# Mutating a nanobody against PrtN

Our target is the pyocin activator protein PrtN, from Pseudomonadota: MECTTLKTVFLLMAQYDARAVIPIEWVARDFFSHLTADNLVRKISAGAIALPLVRMEDSVRSAKGISLLDLAAYIDRRVEAARKECRQLTGQGGR

The starting nanobody, numbered sequentially along the chain: QVQLQESGGGLVQAGGSLRLSCKASGILLSDYYVTWYRQAPGKERELVALIYPDGETETVDSVKGRFTISRDNVQNTVYLEMNNLKPEDTAVYYCNALGAVTGASYWGQGTQVTVSS

Structure prediction before any mutation:
């Protein structure tokens, strides 16, 4: 758990040069390649994707992004959910 | 006012060693993810090493076993110990601090490391 969390932050800092807020277009390109940036924003706003959306202003036209640290935490949650599913499918949860 | 100041760079022969320092004021580095990046002429900046708030560390494969990142909380300073230096390690080395709670990102101005053959 801790090891996976530490590795994700390291990788994101390497990819984005310790950028505090990653532009939403980059998040979509790099982690949600099945979605456009607009579709990603809509899914986040509807609560379908549990990522806090950062708006640089109080305008709907404002530049939008995701905190690097929030993205790391989100990735770690998705990976842990996948590990749990894998354990269940391979019978490691027991009978 | 937050400031990061790198020092310890210089000219060294291949196989030599240097220790870089990143001294902070205005923040406590133990509350930050602290990284060393480097940028060689004509190349993109690349991450070299990271120390976490809890003191765990990571290094990239190209410098693993040669470079060590560490932190002195009393001096509020993060170090990069560089051993067995190679000409390809020649770059400007930058310190970055990213707030573990705030996400605020601060950069130093860099220190030049030149490794001669």

Nothing here has been measured: the structures and outcomes all come from a structure prediction model.

1. We begin with Leu98Phe and Gly99Asn in the binder's CDR3, which relative to the starting design seem to disfavor the modelled complex. Leu98 lies against the target's Met13, Ala20 and Leu69, while Gly99 grazes Leu69. The mutant has no reliable placement. Either larger side chain could crowd this patch, so the starting design remains the current lead.

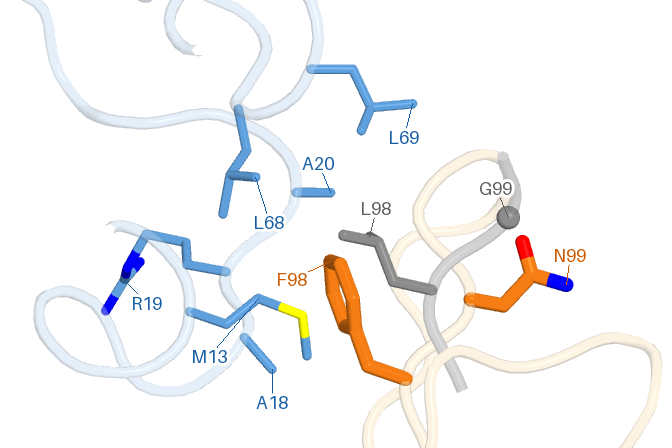
Leu98Phe and Gly99Asn near target Met13, Ala20 and Leu69, with old side chains gray, new ones orange and target residues blue. Throughout, dashed lines are the polar contacts of just the one model drawn; the discussion ignores those that don't recur across predictions.

2. Our model suggests that Asn96Leu, also in CDR3, hinders recognition of the target. Asn96 rests on the target's Ala18, and with leucine no dependable complex emerges. The amide's shape or polarity may suit this loop better than a hydrocarbon does.

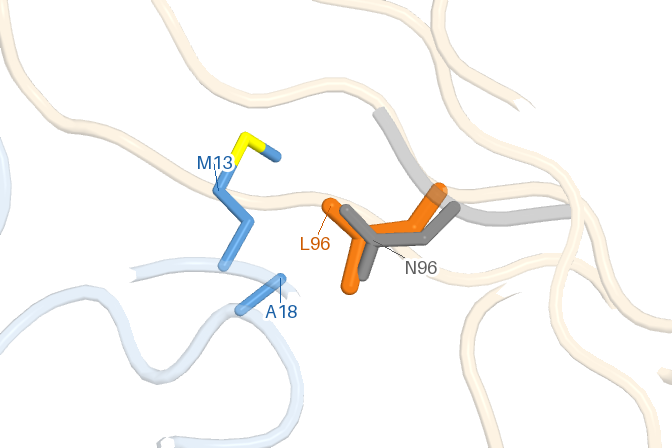
Asn96Leu beside target Met13 and Ala18.

3. After Tyr52Phe in CDR2, predicted affinity is roughly level with the current lead. Tyr52 packs against the target's Leu6 and hydrogen bonds to its backbone. Phenylalanine keeps the packing but loses the bond, which therefore looks dispensable. We stay with tyrosine.

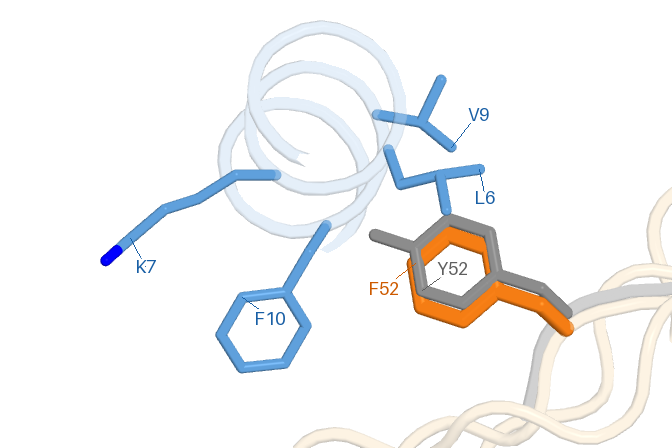
Tyr52Phe beside target Leu6, Lys7, Val9 and Phe10.

4. With Glu58Met in CDR2 and Gly103Leu in CDR3, predicted binding improves. Glu58 touches only the target's Phe10, whereas methionine also reaches Leu6 and Lys7. Gly103 skims the target's Ala20 and Leu69, whereas leucine settles on Val21 and Val54. The added nonpolar contact plausibly outweighs two losses: binder Leu98 leaves Leu69, and binder Trp107 leaves Asp17. We carry both mutations forward.

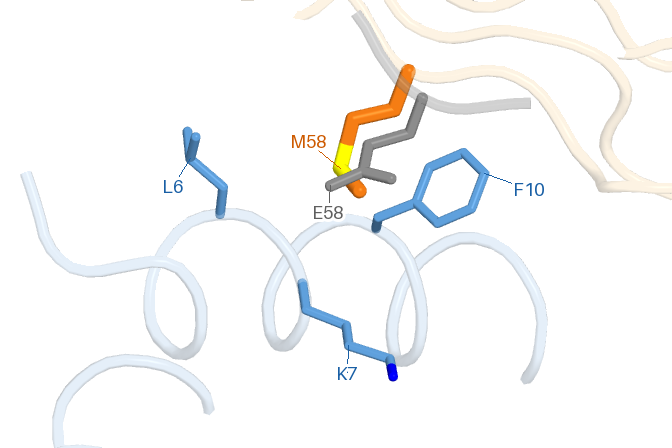
Glu58Met beside target Leu6, Lys7 and Phe10.

5. In the candidate with Tyr33Pro in CDR1 and Gly99Pro in CDR3, the binder's modelled hold is much weaker. Tyr33 covers the target's Val9, Met13 and Leu69, and Gly99 brushes Leu69. The mutant cannot be placed with confidence. We remove an aromatic ring and constrain two loops at once, and either could be responsible.

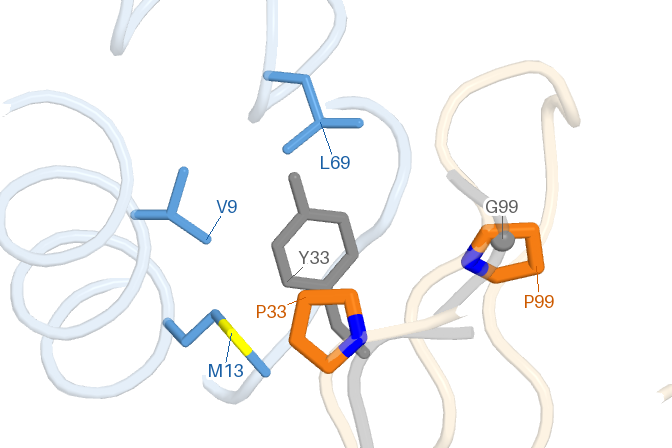
Tyr33Pro and Gly99Pro near target Val9, Met13 and Leu69.

6. Relative to the current lead, Leu50Phe in CDR2 with Ser105Ile in CDR3 seems to strongly disfavor the predicted complex. Leu50 sits on the target's Phe10 and Met13, and Ser105 hydrogen bonds to the backbone of its Ala18. No trustworthy arrangement remains. The ring may be too bulky, or isoleucine's lack of a hydroxyl may matter.

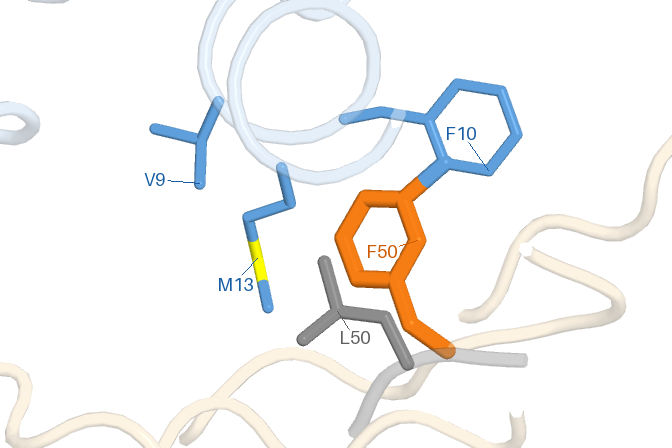
Leu50Phe beside target Val9, Phe10 and Met13.

7. Our model suggests that Leu50Trp alone greatly hinders recognition. Leucine's contacts with the target's Phe10 and Met13 give way to an uncertain pose. Tryptophan is hydrophobic too, but probably too large for the space against this helix.

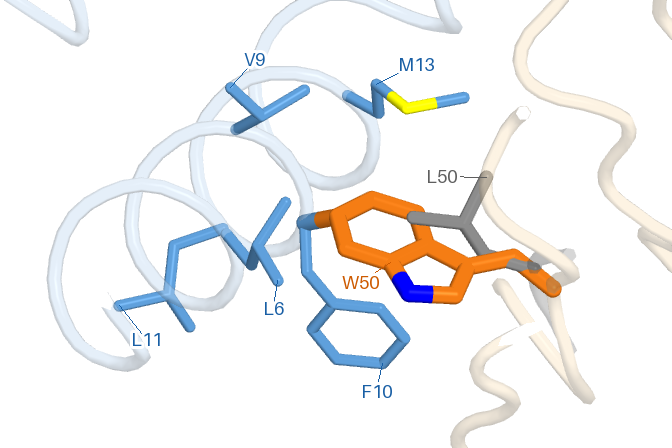
Leu50Trp beside target Leu6, Val9, Phe10 and Met13.

8. After Asn96Met and Ser105Thr in CDR3, we expect a large loss in affinity. Both original residues meet the target's Ala18, by packing and by a backbone hydrogen bond respectively, and the mutant finds no convincing fit. Threonine keeps a hydroxyl, while methionine echoes the earlier nonpolar swap at 96. That makes position 96 a suspect without clearing 105.

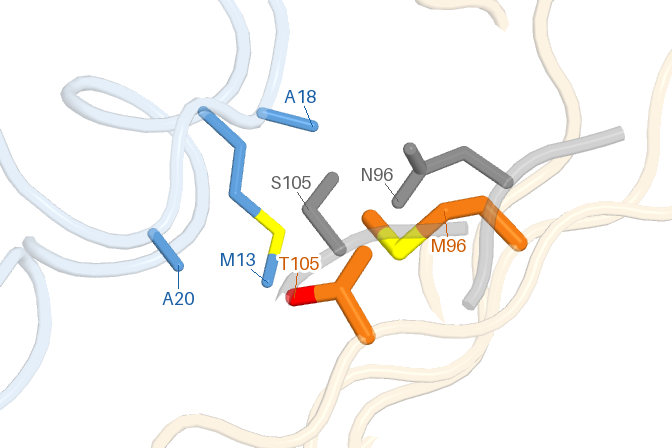
Asn96Met and Ser105Thr near target Met13, Ala18 and Ala20.

9. With Leu50Asp, predicted binding weakens sharply. The model can no longer seat the binder reliably. Aspartate is not bulky, so the likely cost is putting a charge where leucine meets the target's nonpolar Phe10 and Met13.

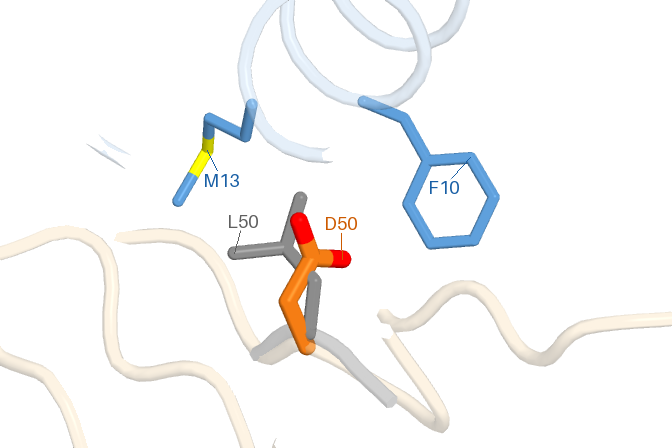
Leu50Asp beside target Phe10 and Met13.

10. In the candidate with Met58Glu in CDR2 and Ala104Thr in CDR3, the computed hold is essentially unchanged. Restoring glutamate gives up the target's Leu6 and Lys7 but keeps Phe10. Threonine, like alanine, only grazes the target's Ala20. This hints that Leu103 supplies more of the earlier gain than Met58, although Thr104 clouds the comparison. We keep the current lead.

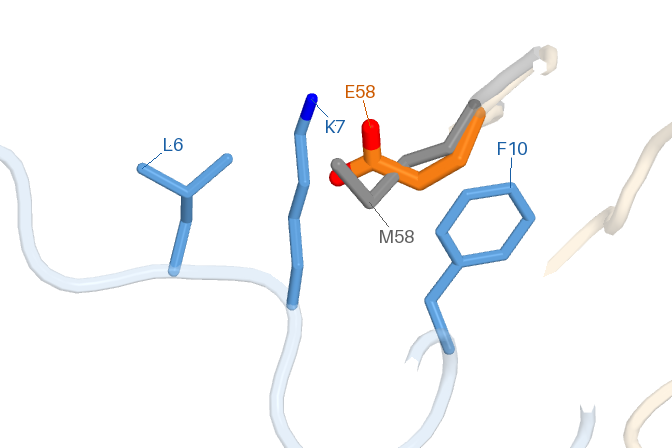
Met58Glu beside target Leu6, Lys7 and Phe10.

11. Relative to the current lead, Tyr52Asn in CDR2 with Val101Thr in CDR3 seems to strongly favor the modelled complex. Asn52 still packs on the target's Leu6, but loses tyrosine's hydrogen bond and its contact with Val9. Neither residue at 101 touches the target consistently.

Elsewhere, the binder's framework Arg45 gains a salt bridge to Asp17, its Trp107 gains Ala18, and its Leu50 gains Leu6. Binder Tyr33 and Leu50 both let go of Met13. The binder may be settling differently, though we cannot credit either mutation alone. This is our new lead.

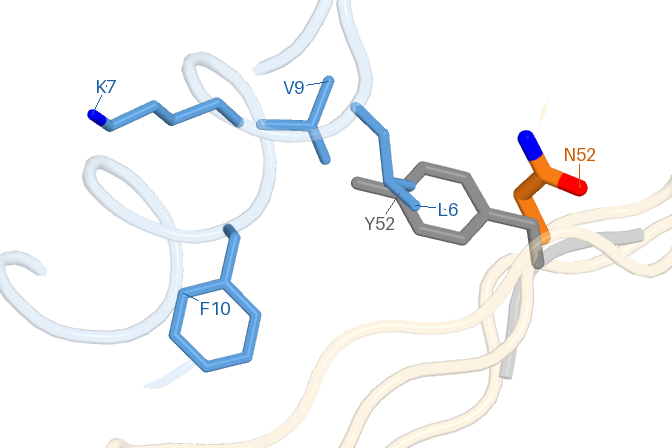
Tyr52Asn beside target Leu6, Lys7, Val9 and Phe10.

12. Our model suggests that Leu98Pro with Ser105Gly, both in CDR3, greatly hinders recognition. Leu98 now spans the target's Met13, Ala20 and Leu69 again, whereas proline touches Met13 and Ala18. Glycine loses serine's hydrogen bond to Ala18 and makes no lasting contact. Binder Asn96 also leaves Ala18, though Tyr33 regains Met13. Lost packing and lost hydrogen bonding may both contribute.

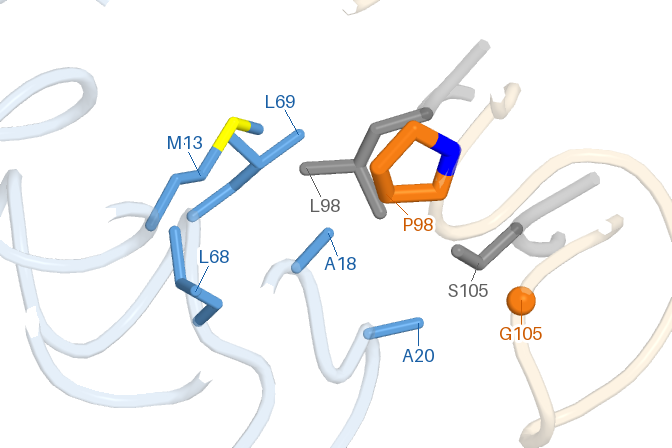
Leu98Pro and Ser105Gly near target Met13, Ala18, Ala20 and Leu69.

13. After Leu50Lys, predicted affinity falls far below that of the current lead. Leu50 here rests on the target's Leu6 and Phe10, and lysine leaves the pose unresolved. Taken with aspartate and tryptophan, this suggests a nonpolar site that tolerates neither charge nor much bulk.

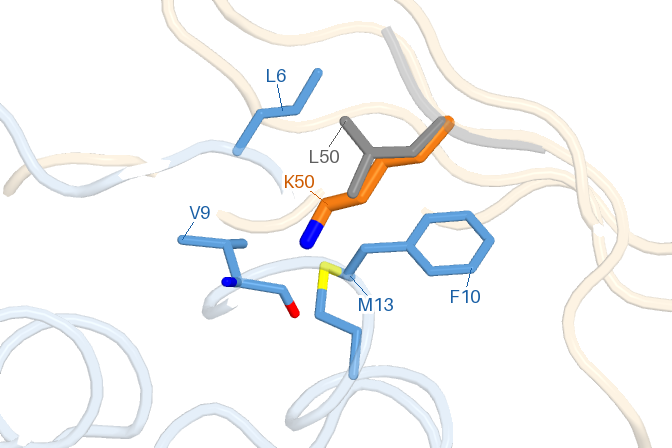
Leu50Lys, laid onto the earlier design's pose, beside target Leu6, Val9, Phe10 and Met13.

14. With Thr59Ser in CDR2, predicted binding holds about steady. Both residues merely brush the target's Phe10, so threonine's methyl group probably adds little. The binder's Val60 picks up Phe10 without a clear benefit, and we retain Thr59.

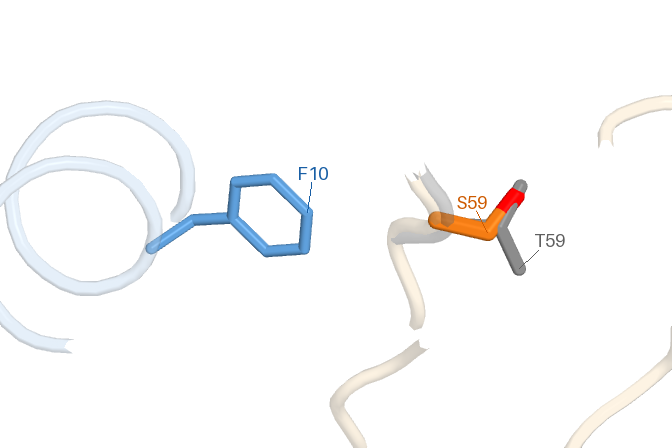
Thr59Ser beside target Phe10.

15. In the Tyr33Arg candidate, the binder's modelled hold is far weaker. Tyr33 lies on the target's Val9 and Leu69, and with arginine no credible pose is found. These hydrophobic side chains offer a positive charge no partner, and likely prefer the ring.

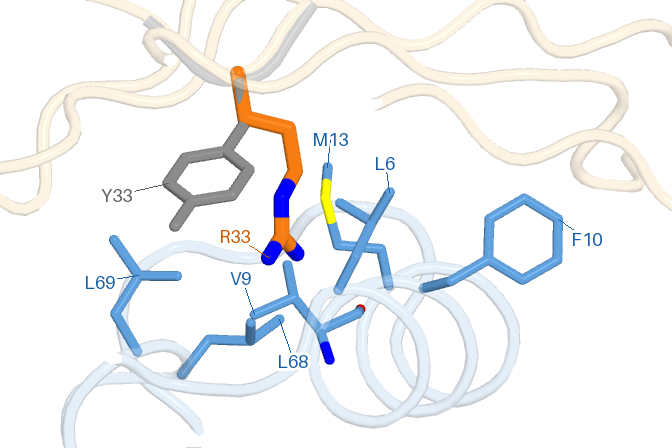
Tyr33Arg, laid onto the earlier design's pose, near target Val9, Met13 and Leu69.

16. Relative to the current lead, Thr35Ser in CDR1 seems to favor the predicted complex. Threonine packs on the target's Met13, while serine only just reaches it, and the binder's Leu50 regains contact with Met13. Removing a methyl group may let that methionine nestle against the leucine. We adopt Ser35.

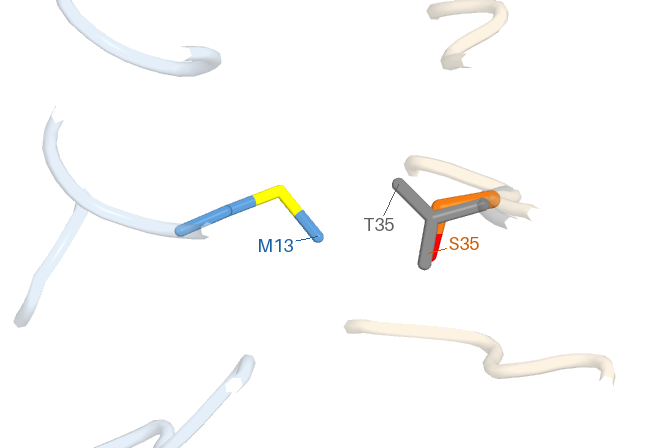
Thr35Ser beside target Met13.

17. Our model suggests that Tyr33Arg in CDR1 with Met58Leu in CDR2 severely hinders recognition. Tyr33 meets the target's Val9 and Leu69, and Met58 its Leu6, Lys7 and Phe10, but the mutant's position is uncertain. Arginine alone has a similar effect on the previous lead, so we learn little about leucine at 58.

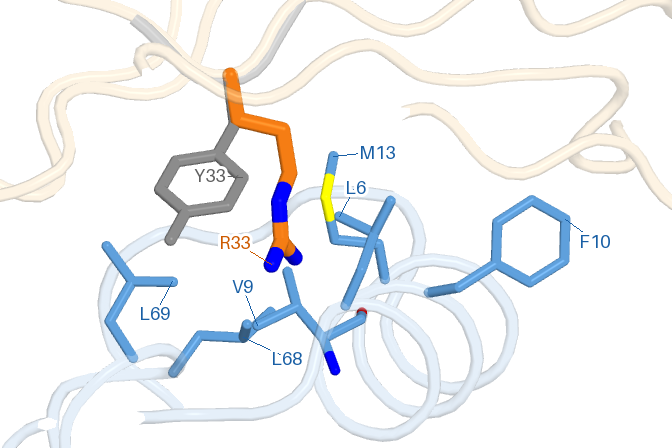
Tyr33Arg, laid onto the earlier design's pose, near target Val9, Met13 and Leu69.

Our best design is candidate 16, carrying Thr35Ser, Tyr52Asn, Glu58Met, Val101Thr and Gly103Leu. It has a confidently modelled interface and is predicted to bind far better than the starting nanobody.

Its sequence is: QVQLQESGGGLVQAGGSLRLSCKASGILLSDYYVSWYRQAPGKERELVALINPDGETMTVDSVKGRFTISRDNVQNTVYLEMNNLKPEDTAVYYCNALGATTLASYWGQGTQVTVSS

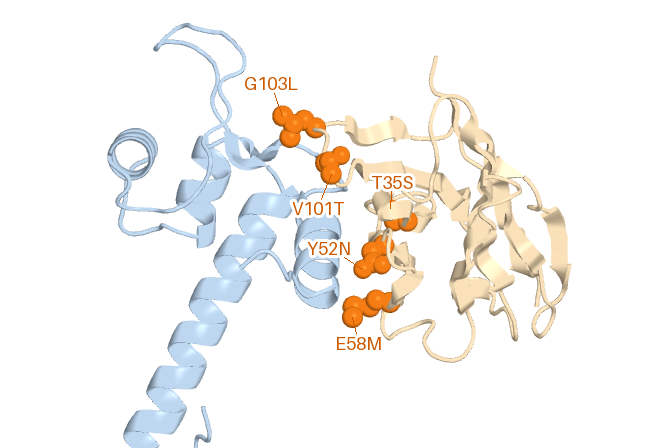
The final complex, with the target pale blue, the binder pale orange and side chains that differ from the start as orange spheres.

So what does PrtN want from a binder? The predictions favor nonpolar cover for the helical face formed by its Leu6, Val9, Phe10 and Met13, and for nearby Leu69. The binder supplies this with an aromatic Tyr33 and leucines at 47, 50 and 98, and Leu103 extends the cover to the target's Val21 and Val54. A small serine suits position 35. Asn52, paired with Thr101, is favored over tyrosine, while Met58 appears less essential.

At the target's loop around Asp17 and Ala18, the predictions favor polar partners. Binder Tyr37 and Ser105 hydrogen bond to the target's backbone, Arg45 pairs with Asp17, and Asn96 and Trp107 pack alongside. The framework residues among these, like Leu47, are never mutated, so their importance is inferred from contacts alone.

The predictions argue against charge or a very large ring at binder position 50, arginine at 33 and leucine at 96. Prolines in the contacting loops and replacements of Leu98 or Ser105 also fare poorly, though we see these only in paired mutations.